The target is somatic embryogenesis receptor kinase 1, or a portion of it: MGSLSRLILSHNPLGGKIPESLGKLGNLFALELQGNGLSGEIPKEPTEAKNLGIVKLSENGLSGEIPEGILNLENLKEFDVSRNELSGKIPRYKIKLSASSFAGNPGLCGDPLAPCNN

The starting binder was a 117-residue nanobody: QVQLQESGGGLVQPGGSLRLSCAASGFTGDDVPMRWYRQAPGEEREFVAFILEIIDMINYADSVKGRFTISRDNGKNTLYLQMNSLKPEDTAVYFCVATDDYGNDSWGQGTQVTVSS

In silico complex, binder last:
Amino acid sequence: MGSLSRLILSHNPLGGKIPESLGKLGNLFALELQGNGLSGEIPKEPTEAKNLGIVKLSENGLSGEIPEGILNLENLKEFDVSRNELSGKIPRYKIKLSASSFAGNPGLCGDPLAPCNN
Amino acid sequence: QVQLQESGGGLVQPGGSLRLSCAASGFTGDDVPMRWYRQAPGEEREFVAFILEIIDMINYADSVKGRFTISRDNGKNTLYLQMNSLKPEDTAVYFCVATDDYGNDSWGQGTQVTVSS
Repeated sequence: MGSLSRLILSHNPLGGKIPESLGKLGNLFALELQGNGLSGEIPKEPTEAKNLGIVKLSENGLSGEIPEGILNLENLKEFDVSRNELSGKIPRYKIKLSASSFAGNPGLCGDPLAPCNN
Repeated sequence: QVQLQESGGGLVQPGGSLRLSCAASGFTGDDVPMRWYRQAPGEEREFVAFILEIIDMINYADSVKGRFTISRDNGKNTLYLQMNSLKPEDTAVYFCVATDDYGNDSWGQGTQVTVSS
């Protein structure tokens, strides 16, 4: 049995917060926690989870800003934070993402969503 | 191939306690996500509790929060569910679930918990 590469628990009413220690999962490639009643902020720097390629956190109560570090992970291929309570300007990102990845966050602004009010 | 075997179920009066055990073969370590689910007759399986020990991630369904405690024994392939203040609505078959490195779930056969009213 090798180290954990996928944490997939979608639509399990887990509640609680995403722990900052998530970054200690250095081999983690897929994080799929959509539909779990999660709250709090997305951890800002997953210092050891640099291999993340799939991040699906939709349909939770996540708040705060999207960390720039997660959107610019070297292996990132899929990202979806739709239908949360995230806010602020969407950080710059290199991969191709549609508005659907960010939709349903009334406080978010900036490409690919409507521009931020200044 | 991982195999999971639950034990510790039984008949208990409301307000009572039970401790479920789940013995796993082929798994070890604190980096294996593990869960308890339950299924009452005629209902869908319902999430109960989750543990991923390496990052101290522990979560409970609202219906059991404060009454149930999930834990693992260090150095053993055993998952526990301590169930206190049991209610008739806790009556169900309880299943242990473990997730491998590829995100595939393995399910136990289940153990019956009956809370008599």

The site lay near the start of the target chain, taking in a strand at Arg6 to Ile8, a loop through Leu14 and Gly15, and helical residues including Ser21 and Leu22. The nanobody met it mostly with its CDR2 loop, helped by CDR1 and the framework. Residues are numbered sequentially along each chain, not by an antibody scheme, and every swap is in the binder. All the structures and binding outcomes here were computed, and none was measured.

## Design 1: positions 27, 50 and 101

The first design combined Phe27Ile, Phe50Tyr and Asp101Ser. Phe27 had no stable contact, Phe50 rested against target Leu9 and Leu14, and Asp101, in CDR3, grazed target Leu4, Ser5 and Arg6. Predicted affinity decreased. Tyr50 kept both leucines and the other positions changed little, so the contacts did not explain the drop.

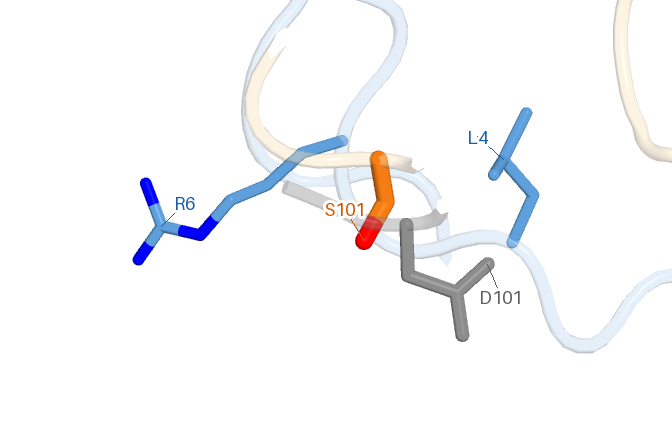
Asp101Ser near target Leu4 and Arg6, with the old side chain gray, the new one orange and target residues blue. Only one of the repeated predictions is pictured each time, with dashes for its possible hydrogen bonds; the text goes by what most predictions agree on, which may be fewer bonds.

## Design 2: positions 59 and 101

Asn59Val came with Asp101Tyr. Asn59, in CDR2, lay against target Leu14 and hydrogen-bonded to the Gly15 backbone, while Asp101 made only glancing contact. The pair was less likely to bind, by the model, which could not place it reliably. Valine has no side-chain group for that hydrogen bond, though either swap could have been responsible.

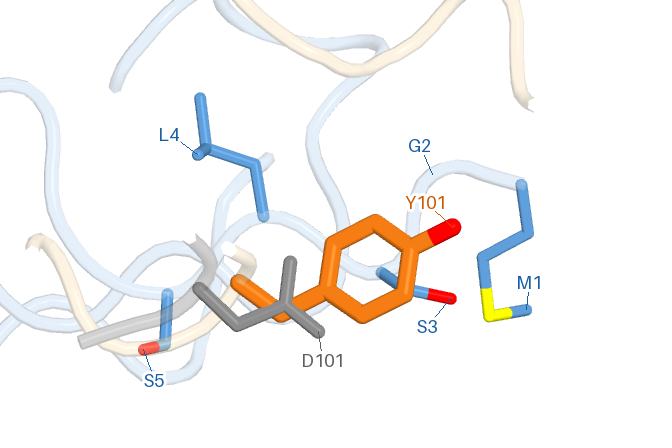
Asp101Tyr beside target Met1 through Ser5.

## Design 3: positions 50, 55 and 102

Next came Phe50Pro, Ile55Gln and Tyr102Arg. Phe50 covered target Leu9 and Leu14, Ile55 nestled among target Pro19, Ser21, Leu22 and Leu25, and Tyr102 had no lasting partner. Predicted affinity fell sharply, and no dependable pose emerged. Removing two large hydrophobic side chains from a leucine-rich surface was a plausible cause.

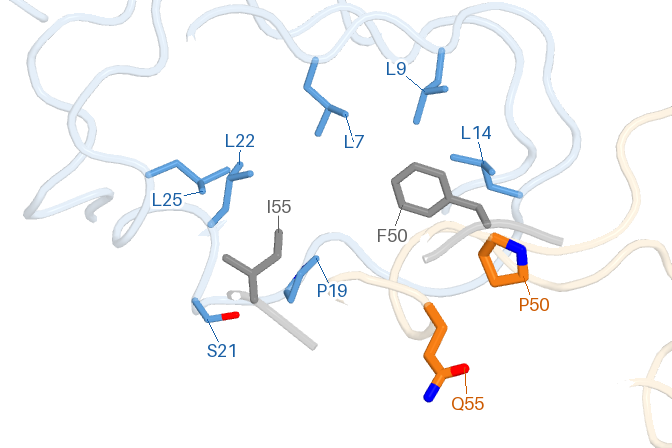
Ile55Gln and Phe50Pro overlaid on the earlier pose, near target Leu9, Leu14, Leu22 and Leu25.

## Design 4: position 101

Asp101Glu lengthened the acidic side chain that brushed target Leu4, Ser5 and Arg6. By the score, it was about level with the start. Glu101 formed a hydrogen bond to target Ser5, which may have been worth little because water competes for such bonds.

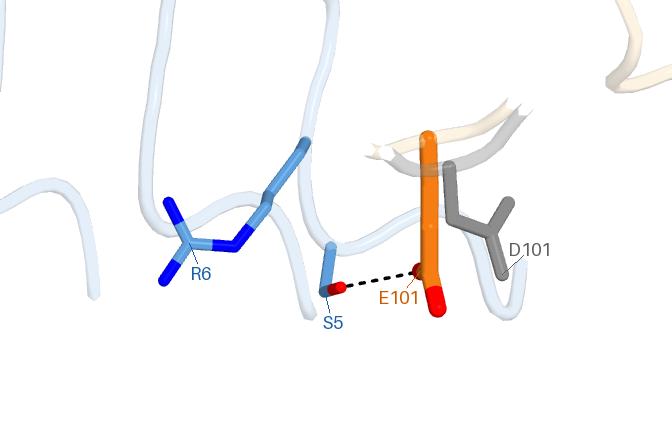
Asp101Glu with target Ser5 and Arg6.

## Design 5: positions 52 and 59

Leu52Asn and Asn59Arg both altered CDR2, where Leu52 touched target Leu7 and Asn59 met target Leu14 and Gly15. The combination was computed to be strongly unfavorable, and its pose was uncertain. Putting a polar group and a charge beside target leucines may have been costly.

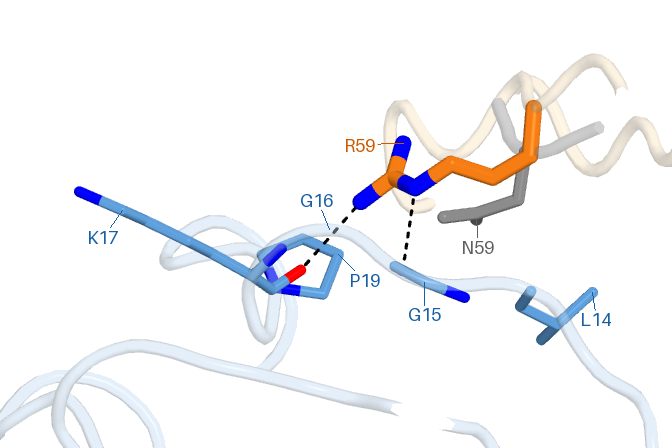
Asn59Arg near target Leu14 through Lys17 and Pro19.

## Design 6: positions 55 and 102

Ile55Leu reshaped the side chain lying among target Pro19, Ser21, Leu22 and Leu25, and Tyr102Glu replaced one without a regular contact. Predicted affinity was essentially unchanged. Leu55 kept most of the packing and a backbone hydrogen bond to target Ser21, while Glu102 just reached target Ile8. The patch seemed to accept either aliphatic shape.

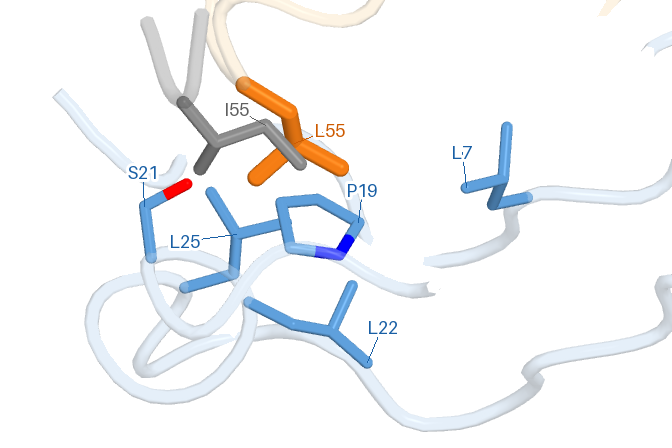
Ile55Leu among target Pro19, Ser21, Leu22 and Leu25.

## Design 7: positions 26, 59 and 102

This design carried Gly26Tyr, Asn59Leu and Tyr102Asn. Of the old residues, only Asn59 held the target steadily, at Leu14 and Gly15. The result was inferior by the score. Tyr26 found no partner, and Asn102 skimmed target Ser5 and Arg6. Leu59 still met target Leu14 but gave up the Gly15 hydrogen bond, a possible part of the cost.

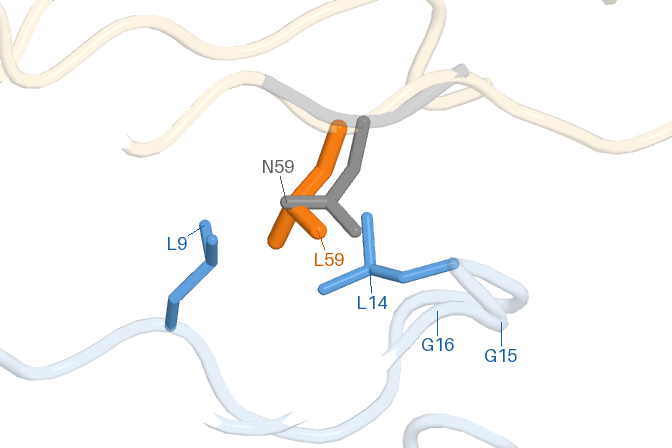
Asn59Leu near target Leu9, Leu14, Gly15 and Gly16.

## Design 8: positions 29, 31 and 59

Gly29Asp and Asp31Asn in CDR1 accompanied Asn59Tyr. Gly29 had no settled contact, Asp31 brushed target Gly2 to Leu4, and Asn59 sat at target Leu14 and Gly15. Predicted affinity increased, and all three swaps entered the working design.

Tyr59 spread across target Leu14, Gly15, Gly16 and Leu38 and hydrogen-bonded to the Lys17 backbone. Glycines leave backbone exposed, which probably suited a flat ring. Binder Asn31 also settled against target Leu4 and Met57 reached target Leu7, so this design alone could not assign the credit.

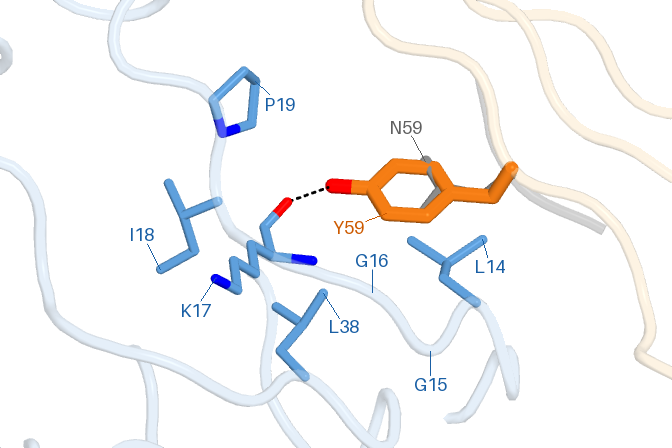
Asn59Tyr along target Leu14 through Pro19, with Leu38 nearby.

## Design 9: positions 35 and 101

Arg35Gln was paired with Asp101Leu. Arg35 leaned on target Leu9 and hydrogen-bonded to Asn12, while Asp101 lightly touched target Ser3 through Arg6. The model rated binding about as likely as for the working design, which was kept.

Leu101 packed against target Ser3 and Leu4 and paired its backbone with Ser5 and Arg6. Gln35, however, lost the hydrogen bond, and binder Asn31, Pro33 and Phe50 each lost a contact. Gains and losses may have cancelled.

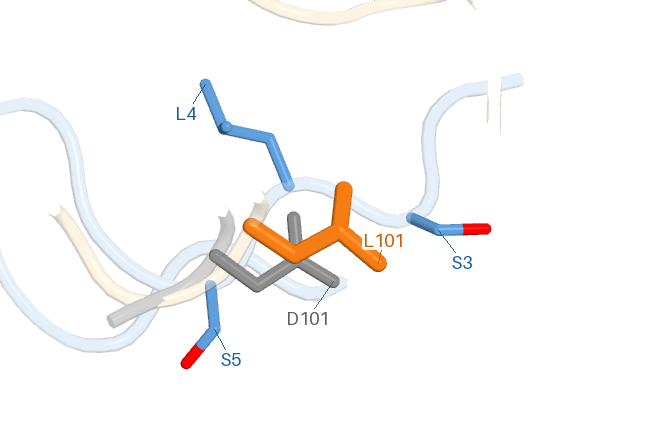
Asp101Leu beside target Ser3, Leu4 and Ser5.

## Design 10: position 59

Tyr59Asn restored the original residue in place of the ring spanning target Leu14 to Lys17 and Leu38. The design was far inferior by the score. Asn59 reached only target Leu14 and Gly15, and binder Met57 lost target Leu7. With both CDR1 swaps still present, this pointed to the tyrosine as the main source of the gain in Design 8.

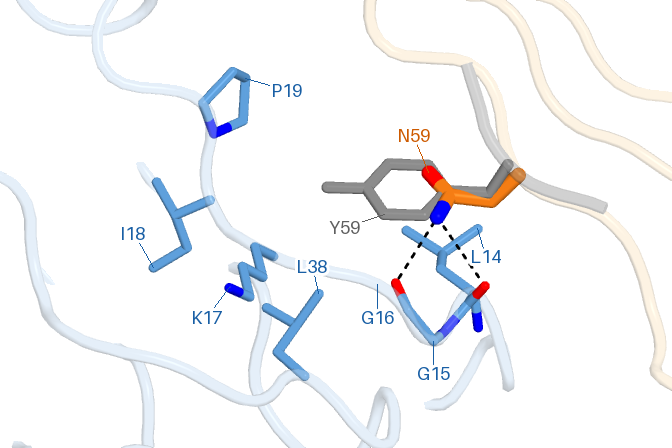
Tyr59Asn near target Leu14 through Pro19 and Leu38.

## Design 11: position 55

Ile55Arg changed the residue tucked against target Ser21, Leu22 and Leu25. Binding became much less likely, by the model, with no trustworthy pose. A long, charged side chain was probably a poor match for the leucines, and nearby target Lys24 may have repelled it.

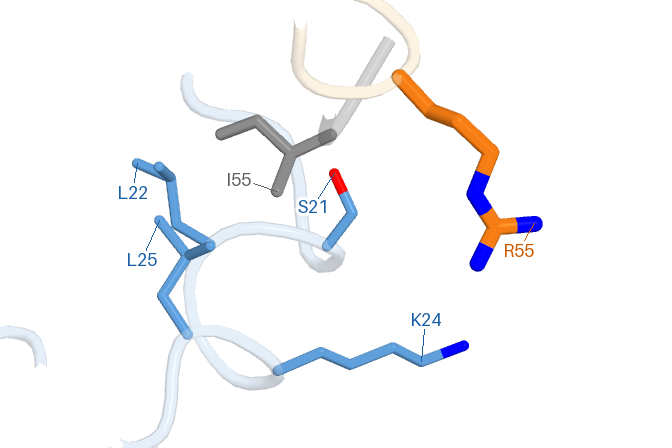
Ile55Arg near target Ser21, Leu22, Lys24 and Leu25.

## Design 12: position 99

Thr99Ser removed a methyl group from a CDR3 residue that only skirted target Ile8 and Leu9. Predicted affinity increased greatly, and this became the working design.

Ser99 itself held no stable contact. Binder Asp101 now packed against target Ser3 and Leu4 and hydrogen-bonded to Ser3, although Asn31, Arg35 and Phe50 each lost an interaction. Removing threonine's branch may have let CDR3 settle differently, but the contacts did not fully explain so large a gain.

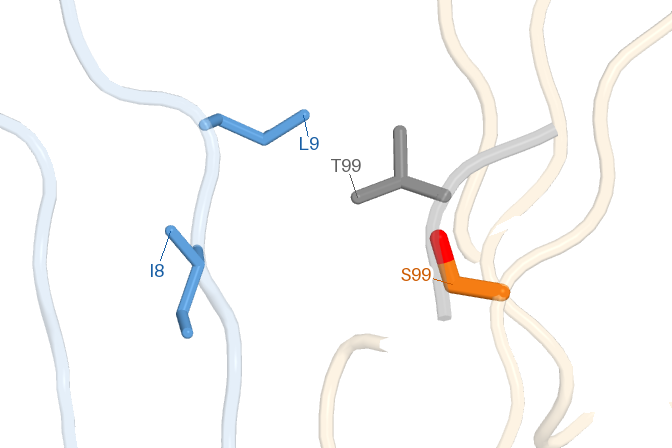
Thr99Ser beside target Ile8 and Leu9.

## Design 13: position 59

Tyr59Thr put a short hydroxyl-bearing side chain where the ring covered target Leu14 to Lys17 and Leu38. The swap was computed to be highly unfavorable. Thr59 touched target Leu14 and Gly15 and bonded to the Leu14 backbone, but the pose shifted and contacts were traded elsewhere. A hydroxyl without the ring's reach was apparently not enough.

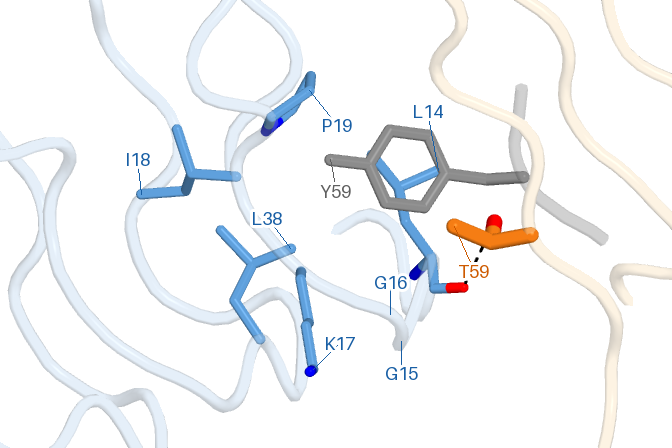
Tyr59Thr with target Leu14 through Pro19 and Leu38.

## Design 14: positions 31 and 101

Asn31Trp and Asp101Met replaced two residues that hydrogen-bonded to target Ser3. Asn31 also touched target Gly2, while Asp101 packed against target Ser3 and Leu4 and paired its backbone with Ser5 and Arg6. Predicted affinity decreased. Trp31 met only target Leu4, and Met101 only Arg6. The new packing probably failed to repay the lost hydrogen bonds.

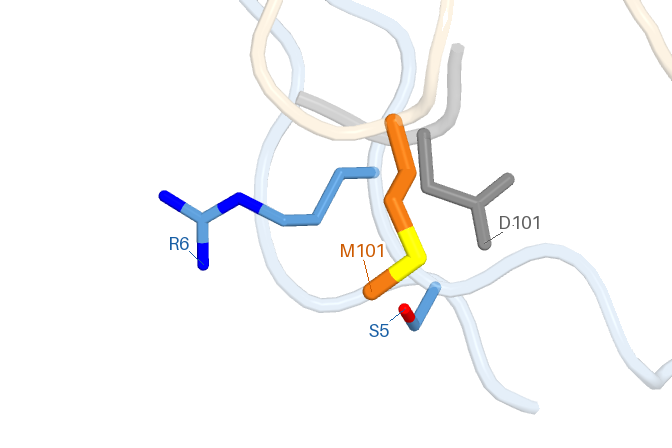
Asp101Met near target Ser5 and Arg6.

## Design 15: positions 50, 52 and 101

Phe50Gly, Leu52Tyr and Asp101Asn went in together. Phe50 rested on target Leu9, Leu52 grazed target Leu4 and Leu25, and Asp101 ran along target Ser3 to Arg6. This design was much less likely to bind, by the model, and could not be positioned with certainty. Glycine may have left a cavity, or tyrosine crowded the interface, but the effects could not be separated.

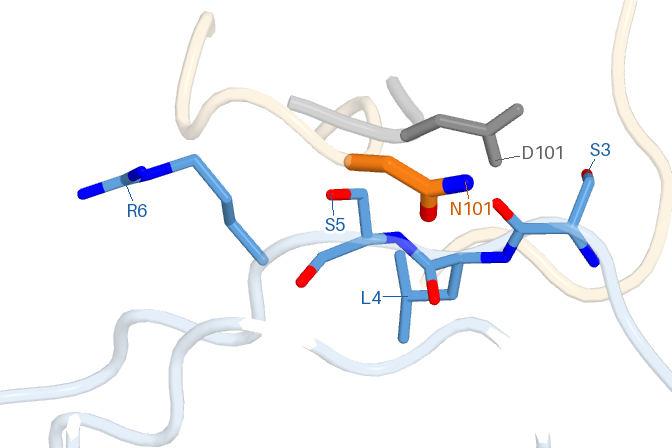
Asp101Asn overlaid on the earlier pose, beside target Ser3 through Arg6.

## Design 16: positions 99 and 101

Here Asp101Asn was joined by Ser99Gln. Ser99 had no consistent partner, and Asp101 held target Ser3 through Arg6. The pair was superior by the score, and both swaps passed into the working design.

Gln99 was long enough to pack against target Ile8 and hydrogen-bond to its backbone. Asn101 kept the packing and backbone pairing but lost the bond to target Ser3, whose backbone now bonded to binder Asp29. The new hold on target Ile8 plausibly helped, though neither swap was tested alone.

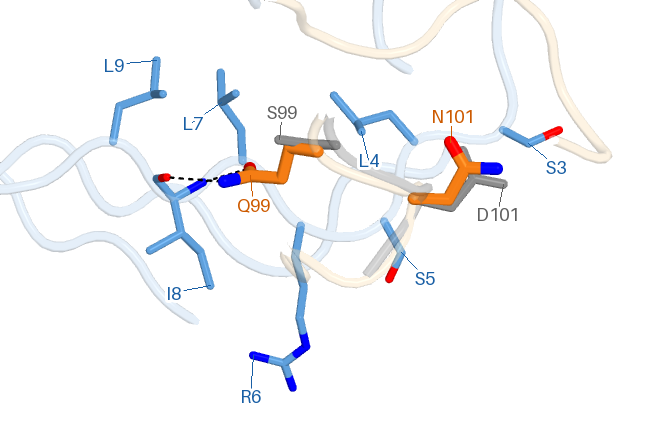
Ser99Gln and Asp101Asn along target Ser3 through Leu9.

## Design 17: position 33

Pro33Thr altered the CDR1 residue sitting against target Leu4 and Leu7. The change was computed to be unfavorable. Thr33 hardly reached either leucine, and binder Asp29 lost its bond to the target Ser3 backbone, despite a few new contacts elsewhere. Proline's rigid, nonpolar ring probably fitted this spot better.

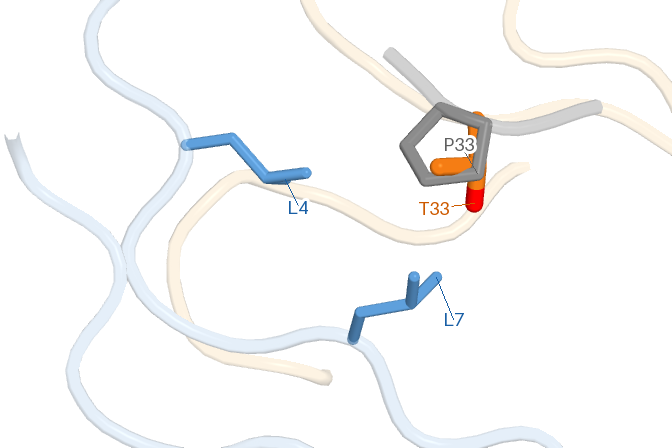
Pro33Thr beside target Leu4 and Leu7.

## Design 18: position 59

Tyr59Glu placed an acid where the tyrosine lay across target Leu14, Gly15, Gly16 and Leu38 and bonded to Lys17. Predicted affinity dropped steeply. Glu59 kept only target Leu14 and formed no salt bridge with Lys17. As with asparagine and threonine, the ring's broad coverage seemed to be what was missing.

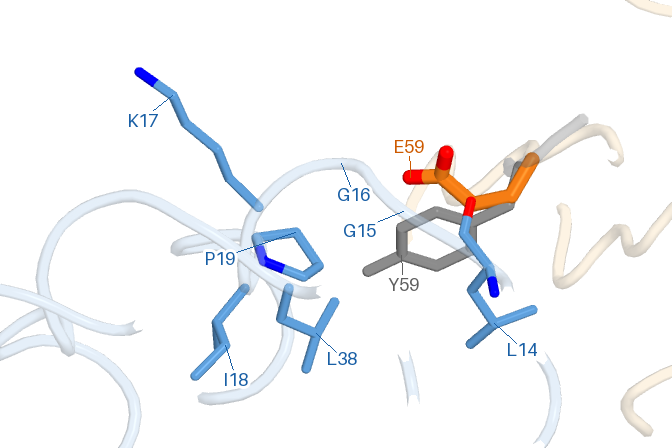
Tyr59Glu near target Leu14 through Pro19 and Leu38.

## Design 19: positions 52 and 99

Leu52Val was combined with Gln99Glu. Leu52 lightly touched target Leu4 and Leu25, while Gln99 packed against target Ile8 and bonded to its backbone. The design was far inferior by the score.

Val52 brushed target Leu4 and Leu7. Glu99 lost the hydrogen bond and most of its packing, and binder Asp29 and Asn101 lost contacts too. Glutamate lacks glutamine's hydrogen-bond donor, which could explain this, although the valine may have contributed.

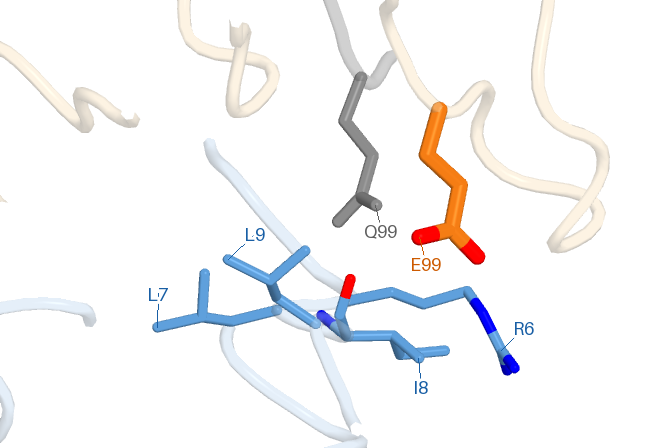
Gln99Glu beside target Arg6 through Leu9.

## What the target wants

Design 16 was the best overall, far superior to the start by the score and with a confidently predicted interface. It carried Gly29Asp, Asp31Asn, Asn59Tyr, Thr99Gln and Asp101Asn.

Its sequence was: QVQLQESGGGLVQPGGSLRLSCAASGFTDDNVPMRWYRQAPGEEREFVAFILEIIDMIYYADSVKGRFTISRDNGKNTLYLQMNSLKPEDTAVYFCVAQDNYGNDSWGQGTQVTVSS

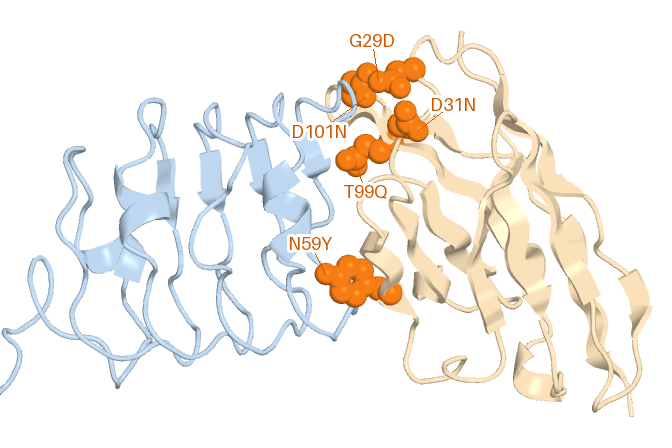
The final complex, with the target pale blue, the binder pale orange and side chains that differ from the start as orange spheres.

The predictions favored tyrosine at binder position 59, covering the target's Leu14 to Gly16 loop and bonding to the Lys17 backbone. They favored isoleucine or leucine at 55, against target Leu22 and Leu25, and proline at 33, against target Leu4 and Leu7. Binder Phe47, Phe50, Ile54 and Met57 supplied further hydrophobic packing and Tyr37 bonded to target Asn12, though none was varied alone.

In CDR3, the model preferred serine to threonine at 99, and did better still with Gln99 and Asn101 together, holding target Ile8 and the Ser5 to Arg6 backbone. Backbone pairing at 101 occurred with several side chains.

The clearest things to avoid, by these predictions, were asparagine, threonine or glutamate at 59, arginine at 55 and threonine at 33. Every design that changed Phe50 or Leu52, or put glutamate at 99, also fared worse, but always alongside other swaps.